Designing a minibinder for a Fur family transcriptional regulator

The target, a Fur family transcriptional regulator: MTSLEASTRIRDAGLRVTAPRVAAIEALIDHSHATADEVFTRVAARLPGTSLQATYGVLAALTGIGILRRIEPAGSPARYELRTGDNHHHVVCSICGAIADVDCVVGEAPCLAPSSTSGYMVTTAEVTFWGLCPECRASELDGAAGAAEPSDPELSLSSISISKESHD

The starting binder, 69 residues long: EERPRFTVEPGWIRYTLTEPRAPGGDIVKVEVRLRFADDDPPDAEFIRELRRRAERIARSALRAFRRRQ

Predicted starting complex, target first:
């Protein structure tokens, strides 16, 4: 998406085109899956006087009209992305929090089909995977030499790992 | 294998399946969120159906993802 396309998309969606809104979209062109802080840093570099609170408002407005999608992985900061309107999933690195897209697996994930049970319908399914990004996987294999076992958890990092009780 | 975590949120359910870290494997957790139309409070039968569906999705997704590695 170009800057010219960003202005057109904002206008066509019924929002006033403003420099902060355009700058936020431009920041996400260059940095997929950015947090609000990361967007703010890039917008403020172009528009002095921008605040983090104003940036949250810009991101909320753009998300509400469907230009952005907000991703809320459990235990990880929310991210924003320009990729909308398709059925894709995400993988989050358990160590560094890096996020990547995972395209829908045909034949194994028909999870978005509506179903009717007791009059209720499922309208959306979001799938998030958790694993190791290539950098953390490489570091774990090399850097774990001092830890003796690759499966040995580093206490500070493993203490944020998920895995506790399920609800009945 | 740890027991899955299941929670109900307004308009959503959340199902988390955590697996022990496998040798050479990158995925240790999968989370499925299902959004449902919430015009009325859901009953217990509906919630059990959502849990079963989320479990099937989570296990299928994990299996499919591991095959592609």
């Amino acid at each position: 998406m170009t800057s010219l396309e960003a202005s057109t998309r904002i206008r066509d969606a019924g929002l006033r085109v403003t420099a902060p809104r355009v700058a936020a979209i431009e920041a996400l062109i260059d940095h997929s899956h950015a947090t609000a802080d990361e967007v703010f840093t890039r917008v403020a570099a172009r528009l002095p006087g921008t605040s983090l609170q104003a940036t949250y408002g810009v991101l909320a407005a753009l998300t509400g009209i469907g230009i952005l999608r907000r991703i809320e992985p459990a235990g990880s900061p929310a991210r924003y992305e320009l990729r909308t309107g398709d059925n894709h999933h995400h993988v989050v690195c358990s160590i560094c929090g890096a996020i990547a897209d995972v395209d829908c697996v045909v034949g194994e994930a028909p999870c978005l089909a509506p179903s009717s049970t007791s009059g209720y319908m499922v309208t959306t399914a979001e799938v998030t995977f958790w694993g190791l990004c290539p950098e953390c996987r490489a570091s774990e294999l090399d850097g774990a030499a001092g830890a003796a076992e690759p499966s040995d958890p580093e206490l500070s990092l493993s203490s944020i790992s998920i895995s506790k009780e399920s609800h009945d | 294998e740890e027991r899955p975590r299941f929670t109900v949120e307004p308009g959503w359910i959340r199902y988390t399946l955590t697996e022990p870290r496998a040798p050479g494997g990158d995925i240790v957790k999968v989370e499925v969120r299902l959004r449902f139309a919430d015009d009325d409070p859901p009953d217990a039968e509906f919630i059990r159906e959502l849990r079963r569906r989320a479990e099937r999705i989570a296990r299928s997704a994990l299996r499919a993802f591991r095959r592609r590695q």

The site centers on a target strand running from about T123 to G131. The binder's third strand pairs with it through backbone hydrogen bonds, while the binder's helix lies against target residues including V102, S115, T117, Y120 and F129. Structures and outcomes alike are computed, with a prediction of the interface, not an experiment, deciding how each candidate ranks. Every edit is made to the best design so far, and residues belong to the binder unless marked as the target's.

What does P4A/F36V do? P4 sits in a loop with no lasting target contact, and F36, on the third strand, grazes target Y120, M121 and V122. The candidate ranks about the same, so the starting design stays. A4 makes no contact either, while V36 packs against target Y120. A smaller hydrophobic side chain seems sufficient here.

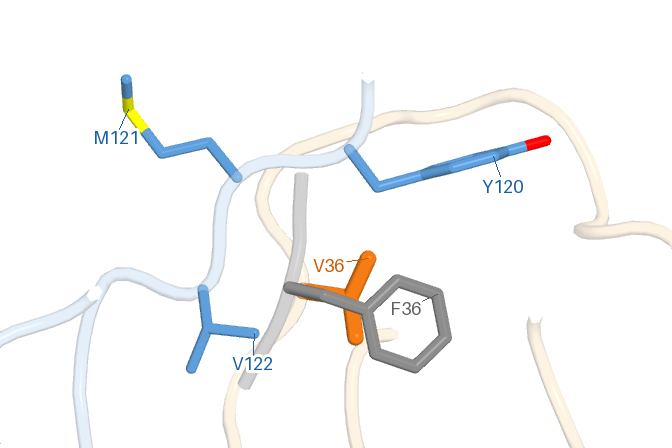
F36V near target Y120, M121 and V122, with the old side chain gray, the new one orange and target residues blue. In every panel, a dashed line is a polar contact in that particular model; the discussion ignores those that don't recur across predictions.

How does R3F/K29R fare? Loop residue R3 has no steady contact, whereas K29, on the third strand, pairs its backbone with target W130 and rests against that residue. The ranking hardly moves, and neither edit is kept. F3 finds no partner, and R29 repeats the lysine's contacts, probably because both long, positive side chains can lie along an aromatic ring.

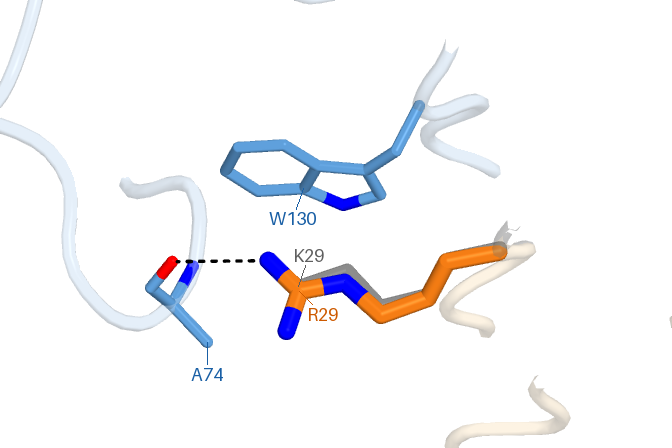
K29R beside target A74 and W130, with the old binder laid onto the new pose.

What follows from D39G, which removes a loop side chain that has no regular target partner? The candidate ranks level with the starting design and is set aside. G39 is also out of contact. Elsewhere R35 gains a hydrogen bond to target T123 and A64 meets target V105, to no evident benefit.

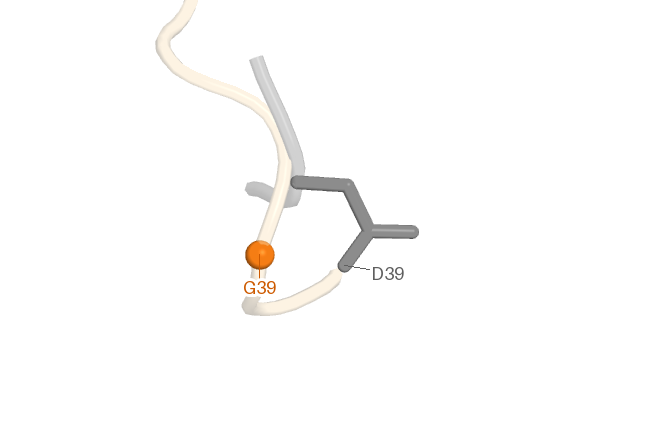
D39G, with no target residue close enough to be drawn.

Where does I27F/L50D land? I27, in the loop before the third strand, packs against target F129, and helix residue L50 only brushes target V122. This candidate ranks lower and is dropped. The prediction settles on no reliable pose, so new contacts cannot be read. A charge in place of leucine may disturb the helix's hydrophobic packing, or phenylalanine may crowd its site; the pair does not separate these possibilities.

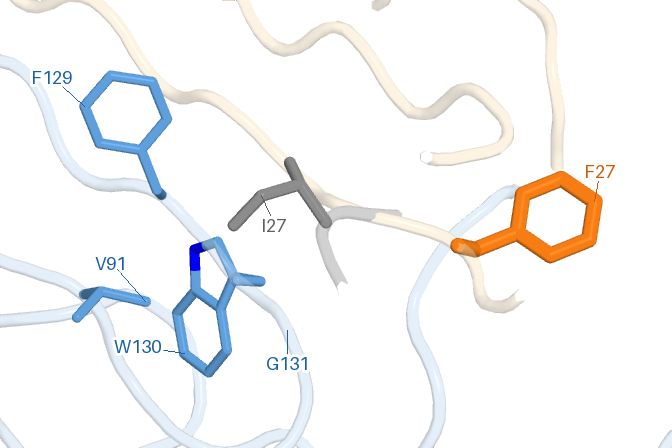
I27F near target V91, F129, W130 and G131, with the variant laid onto the earlier design's pose.

What about E31K/D40E? E31 pairs its backbone with target T128 in the middle of the third strand, and D40 makes a backbone hydrogen bond from its loop to target Y120. The result ranks far lower, again without a trustworthy pose, and is discarded. Reversing the charge at 31 is chemically more drastic than lengthening the acid at 40, which makes it a suspect, though an unproven one.

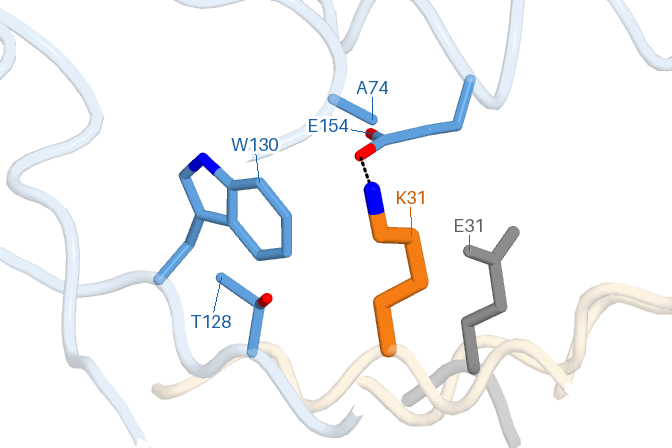
E31K with target A74, T128, W130 and E154.

Does F6Q matter, given that F6 lies on the first strand with no steady hold on the target? It ranks lower, and the starting design stands. Q6 has no lasting contact either, yet the pose shifts, bringing V28 against target W130 and F46 against target S118. These contacts do not explain the decline. The phenylalanine may support the binder's own fold in a way polar glutamine cannot.

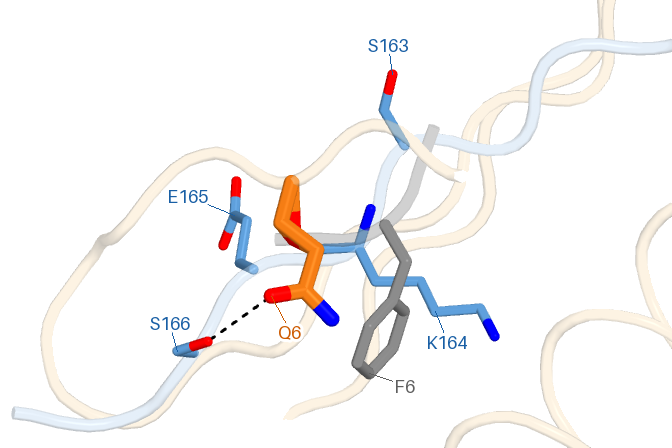
F6Q near target S163, K164, E165 and S166, with the old binder laid onto the new pose.

What happens when D43T/E49Q removes two negative charges? Loop residue D43 skims target S118 and Y120, and helix residue E49 leans on target T117. The rank is essentially unchanged, and the edits are left behind. The pose moves, T43 still skims target Y120, and Q49 has no steady partner. Neither charge appears essential.

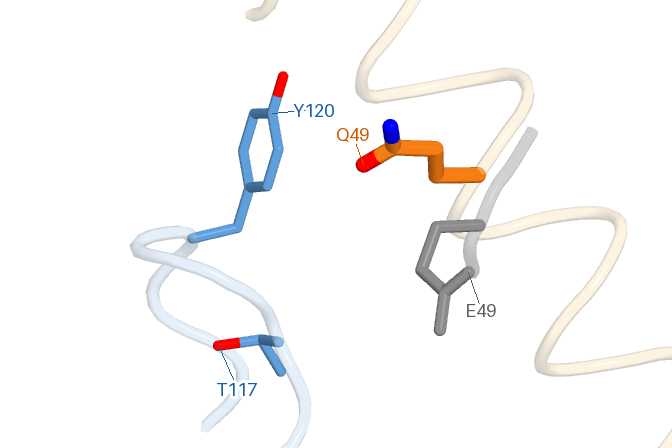
E49Q beside target T117 and Y120.

How does F46I/I57V compare? Both positions are on the helix, where F46 packs against target Y120 and I57 lightly touches target V127. The candidate ranks about even and is not adopted. I46 keeps the tyrosine contact and V57 meets target P110, while R21 loses its salt bridge to target E140. Smaller side chains seem acceptable here, perhaps because they remain hydrophobic.

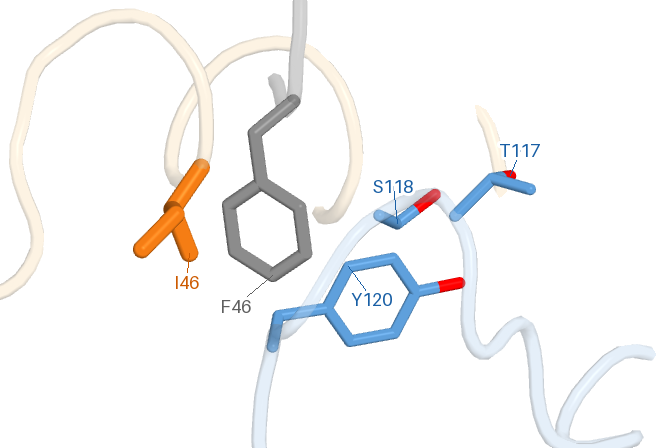
F46I with target T117, S118 and Y120.

What is the effect of R14Y/R53G? R14, on the second strand, just reaches target A74, and helix residue R53 hydrogen-bonds to target S115. The pair ranks lower and is rejected. Neither new residue holds a contact, and the pose shifts. V32 gains packing with target V127, but W12 leaves target E126 and R21 leaves target E140. Losing positive charge near an acidic target could contribute, as could glycine's tendency to loosen a helix.

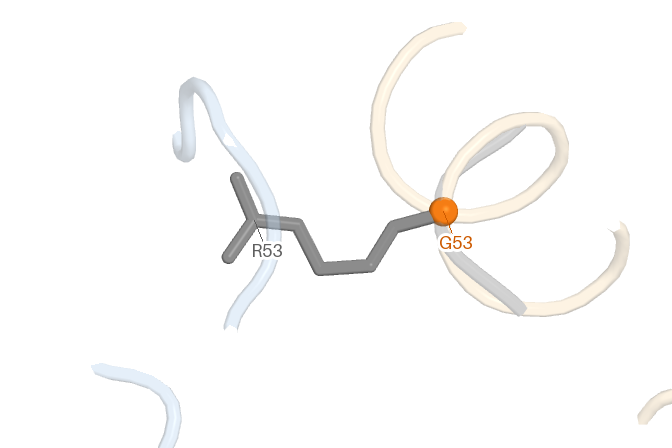
R53G, with the old binder laid onto the new pose and no target residue close enough to be drawn.

What comes of V28D/A61H? V28 pairs its backbone with target W130 at the start of the third strand, and A61, on the helix, touches target F129. This candidate ranks higher and becomes the best design so far. D28 preserves the backbone pairing. H61 hydrogen-bonds to target H89 and packs among target H89, V105, V106, P110, V127 and F129. Its ring plausibly fills a largely hydrophobic hollow that alanine left open while offering a polar atom to the target histidine, although the two edits are not tested apart.

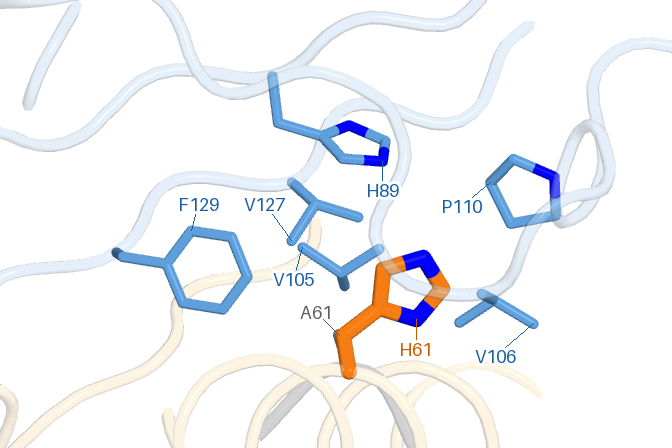
A61H among target H89, V105, V106, P110, V127 and F129.

With those edits in place, what does E31D/F46L change? E31 pairs with the backbone of target T128, and F46 lies against target Y120. The ranking holds steady, so the best design so far is retained. D31 and L46 reproduce those contacts. An acid still suits 31, consistent with the suspicion about lysine, and 46 again seems content with a nonaromatic hydrophobic residue.

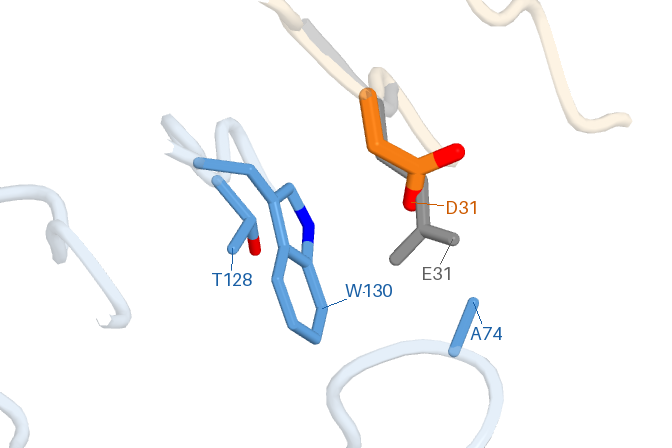
E31D near target A74, T128 and W130.

How does K29R/R33L turn out? K29 pairs with and rests on target W130, while R33, further along the strand, has both backbone pairing and a salt bridge with target E126. The candidate ranks higher, and both edits carry forward. R29 behaves like the lysine. L33 keeps the backbone pairing and packs against target E126 in place of the salt bridge. Nearby, R35 forms a salt bridge with target E72 and E31 meets target A74, while W12 leaves target E126 and R35 stops packing against target T124. Since K29R made little difference alongside R3F, leucine is the likelier cause, perhaps by letting its neighbors rearrange, but it is not isolated.

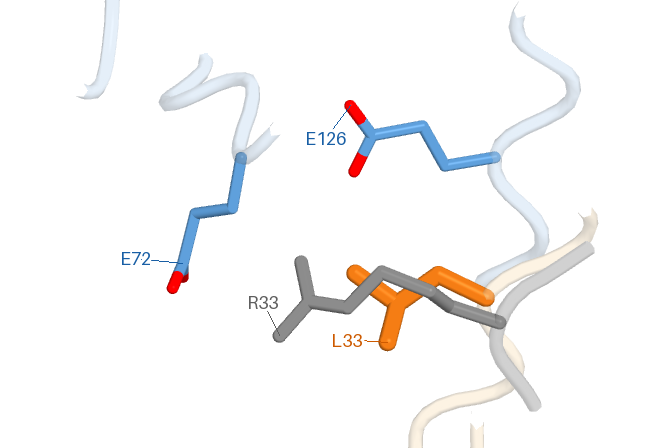
R33L beside target E72 and E126.

Where does P42G/S60H fall? At this point loop residue P42 only grazes target Y120, and helix residue S60 only grazes target V106. It ranks much like the best design so far and is passed over. G42 loses touch with the target, while H60 packs against target V106. The changes may offset each other, or both may be too peripheral to matter.

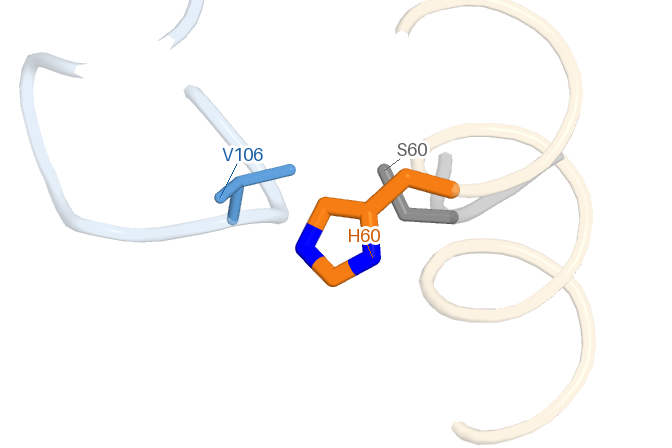
S60H next to target V106.

What does D40T/F65M bring? D40 now has only a faint contact with target Y120, and F65, late in the helix, packs against target V102 and F129. No real change in rank follows, and the edits are not kept. T40 hydrogen-bonds to target Y120, and flexible, hydrophobic M65 covers the same partners as the phenylalanine. However, H61 loses its hydrogen bond to target H89 and I27 its packing with target W130, so gains and losses may cancel.

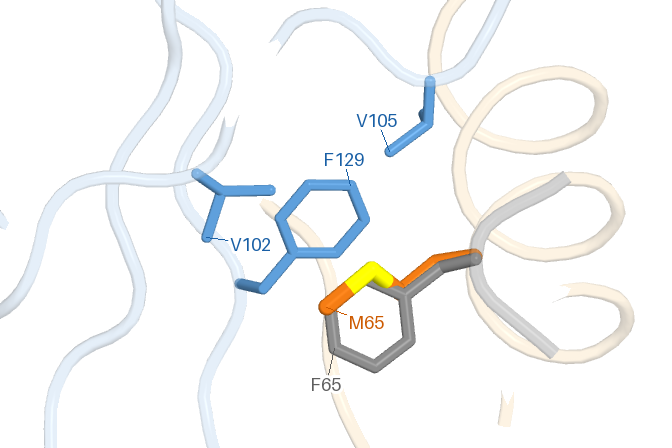
F65M against target V102, V105 and F129.

What about W12R, on the second strand, where the tryptophan currently has no steady target contact? The candidate ranks higher and takes over as the best design so far. R12 forms a salt bridge with target E72, while R35 gains a hydrogen bond to target T124 and E49 one to target S115. This edit stands alone, so the gain is its own. The likely reason is that a long, positive side chain reaches an acid the tryptophan could not use.

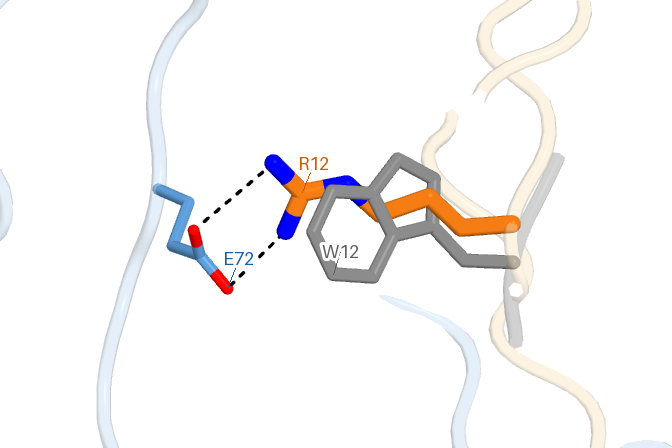
W12R beside target E72.

How does S60E perform, replacing the serine that brushes target V106? It ranks on a par with the best design so far, which stays. E60 packs against that valine, and R68 hydrogen-bonds to the backbone of target V105. Meanwhile the contacts of I27 with target G131, E49 with target S115 and I57 with target P110 disappear. As with histidine, a larger residue at 60 adds contact without a clear advantage.

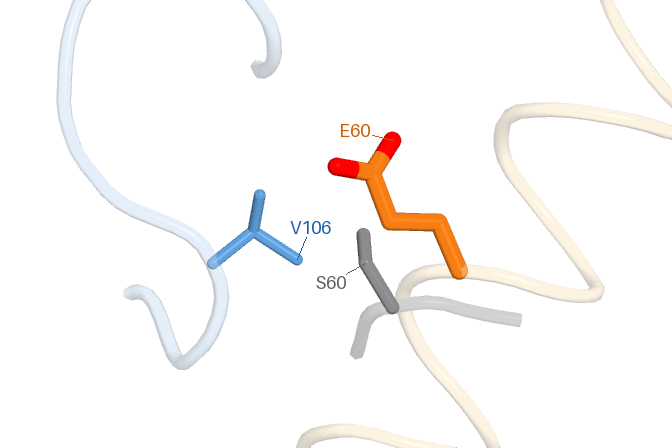
S60E next to target V106.

What does L33Y do, at a position whose leucine pairs with and packs against target E126? It ranks far lower and is abandoned. Y33 keeps both interactions, and E31 gains packing with target W130. But R12 loses its salt bridge to target E72, and R14 and E31 lose their hydrogen bonds to the backbone of target E72 and A74, respectively. The bulky, rigid ring probably keeps this target loop from settling against the binder.

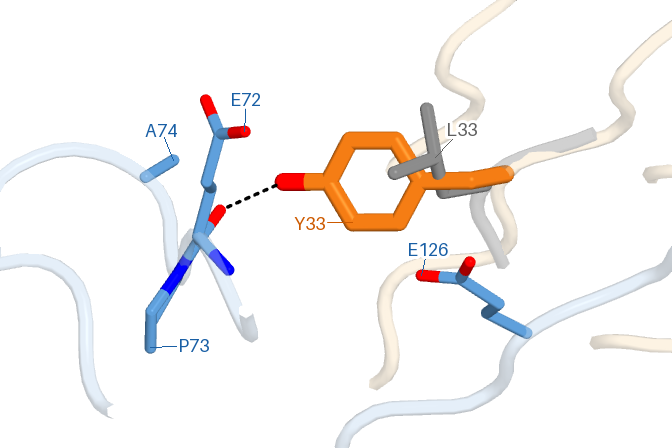
L33Y with target E72, P73, A74 and E126.

The best design overall carries W12R/V28D/K29R/R33L/A61H and ranks far higher than the start, with a confidently predicted interface: EERPRFTVEPGRIRYTLTEPRAPGGDIDRVEVLLRFADDDPPDAEFIRELRRRAERIARSHLRAFRRRQ

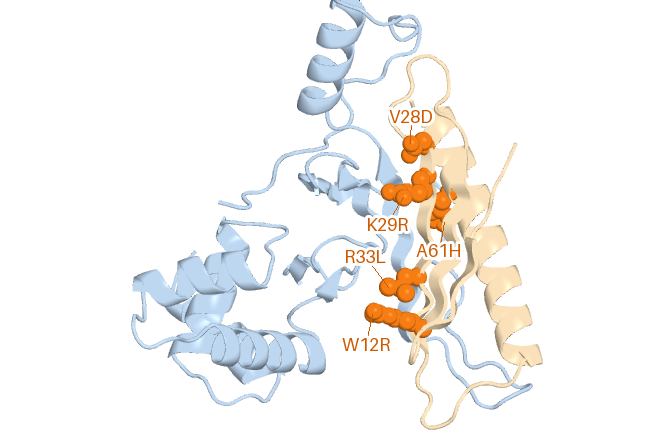
The final complex, with the target pale blue, the binder pale orange and side chains that differ from the start as orange spheres.

For this target, the predictions favor a binder strand, roughly 28 to 35, whose backbone pairs with the target from W130 back to T123. Around it they favor arginines at 12 and 35 facing target E72, with R35 also reaching target E126 and R14 bonding to the target loop's backbone. Position 29 takes lysine or arginine along target W130, position 31 takes either acid, and position 33 does best with leucine among the residues tried. On the helix, the favored design places histidine at 61 between target H89 and the hydrophobic patch around target F129, with hydrophobic side chains at 65 against target V102 and at 46 against target Y120. Positions 39 and 60 appear tolerant.

The predictions argue against tyrosine at 33 and against replacing F6 with glutamine, even though F6 has no steady target contact. They also disfavor I27F/L50D, E31K/D40E and R14Y/R53G, where the responsible edit is unresolved. Until those are separated, the cautious reading is to keep 27 aliphatic, 50 hydrophobic and 31 acidic, and to leave D40 and the arginines at 14 and 53 in place.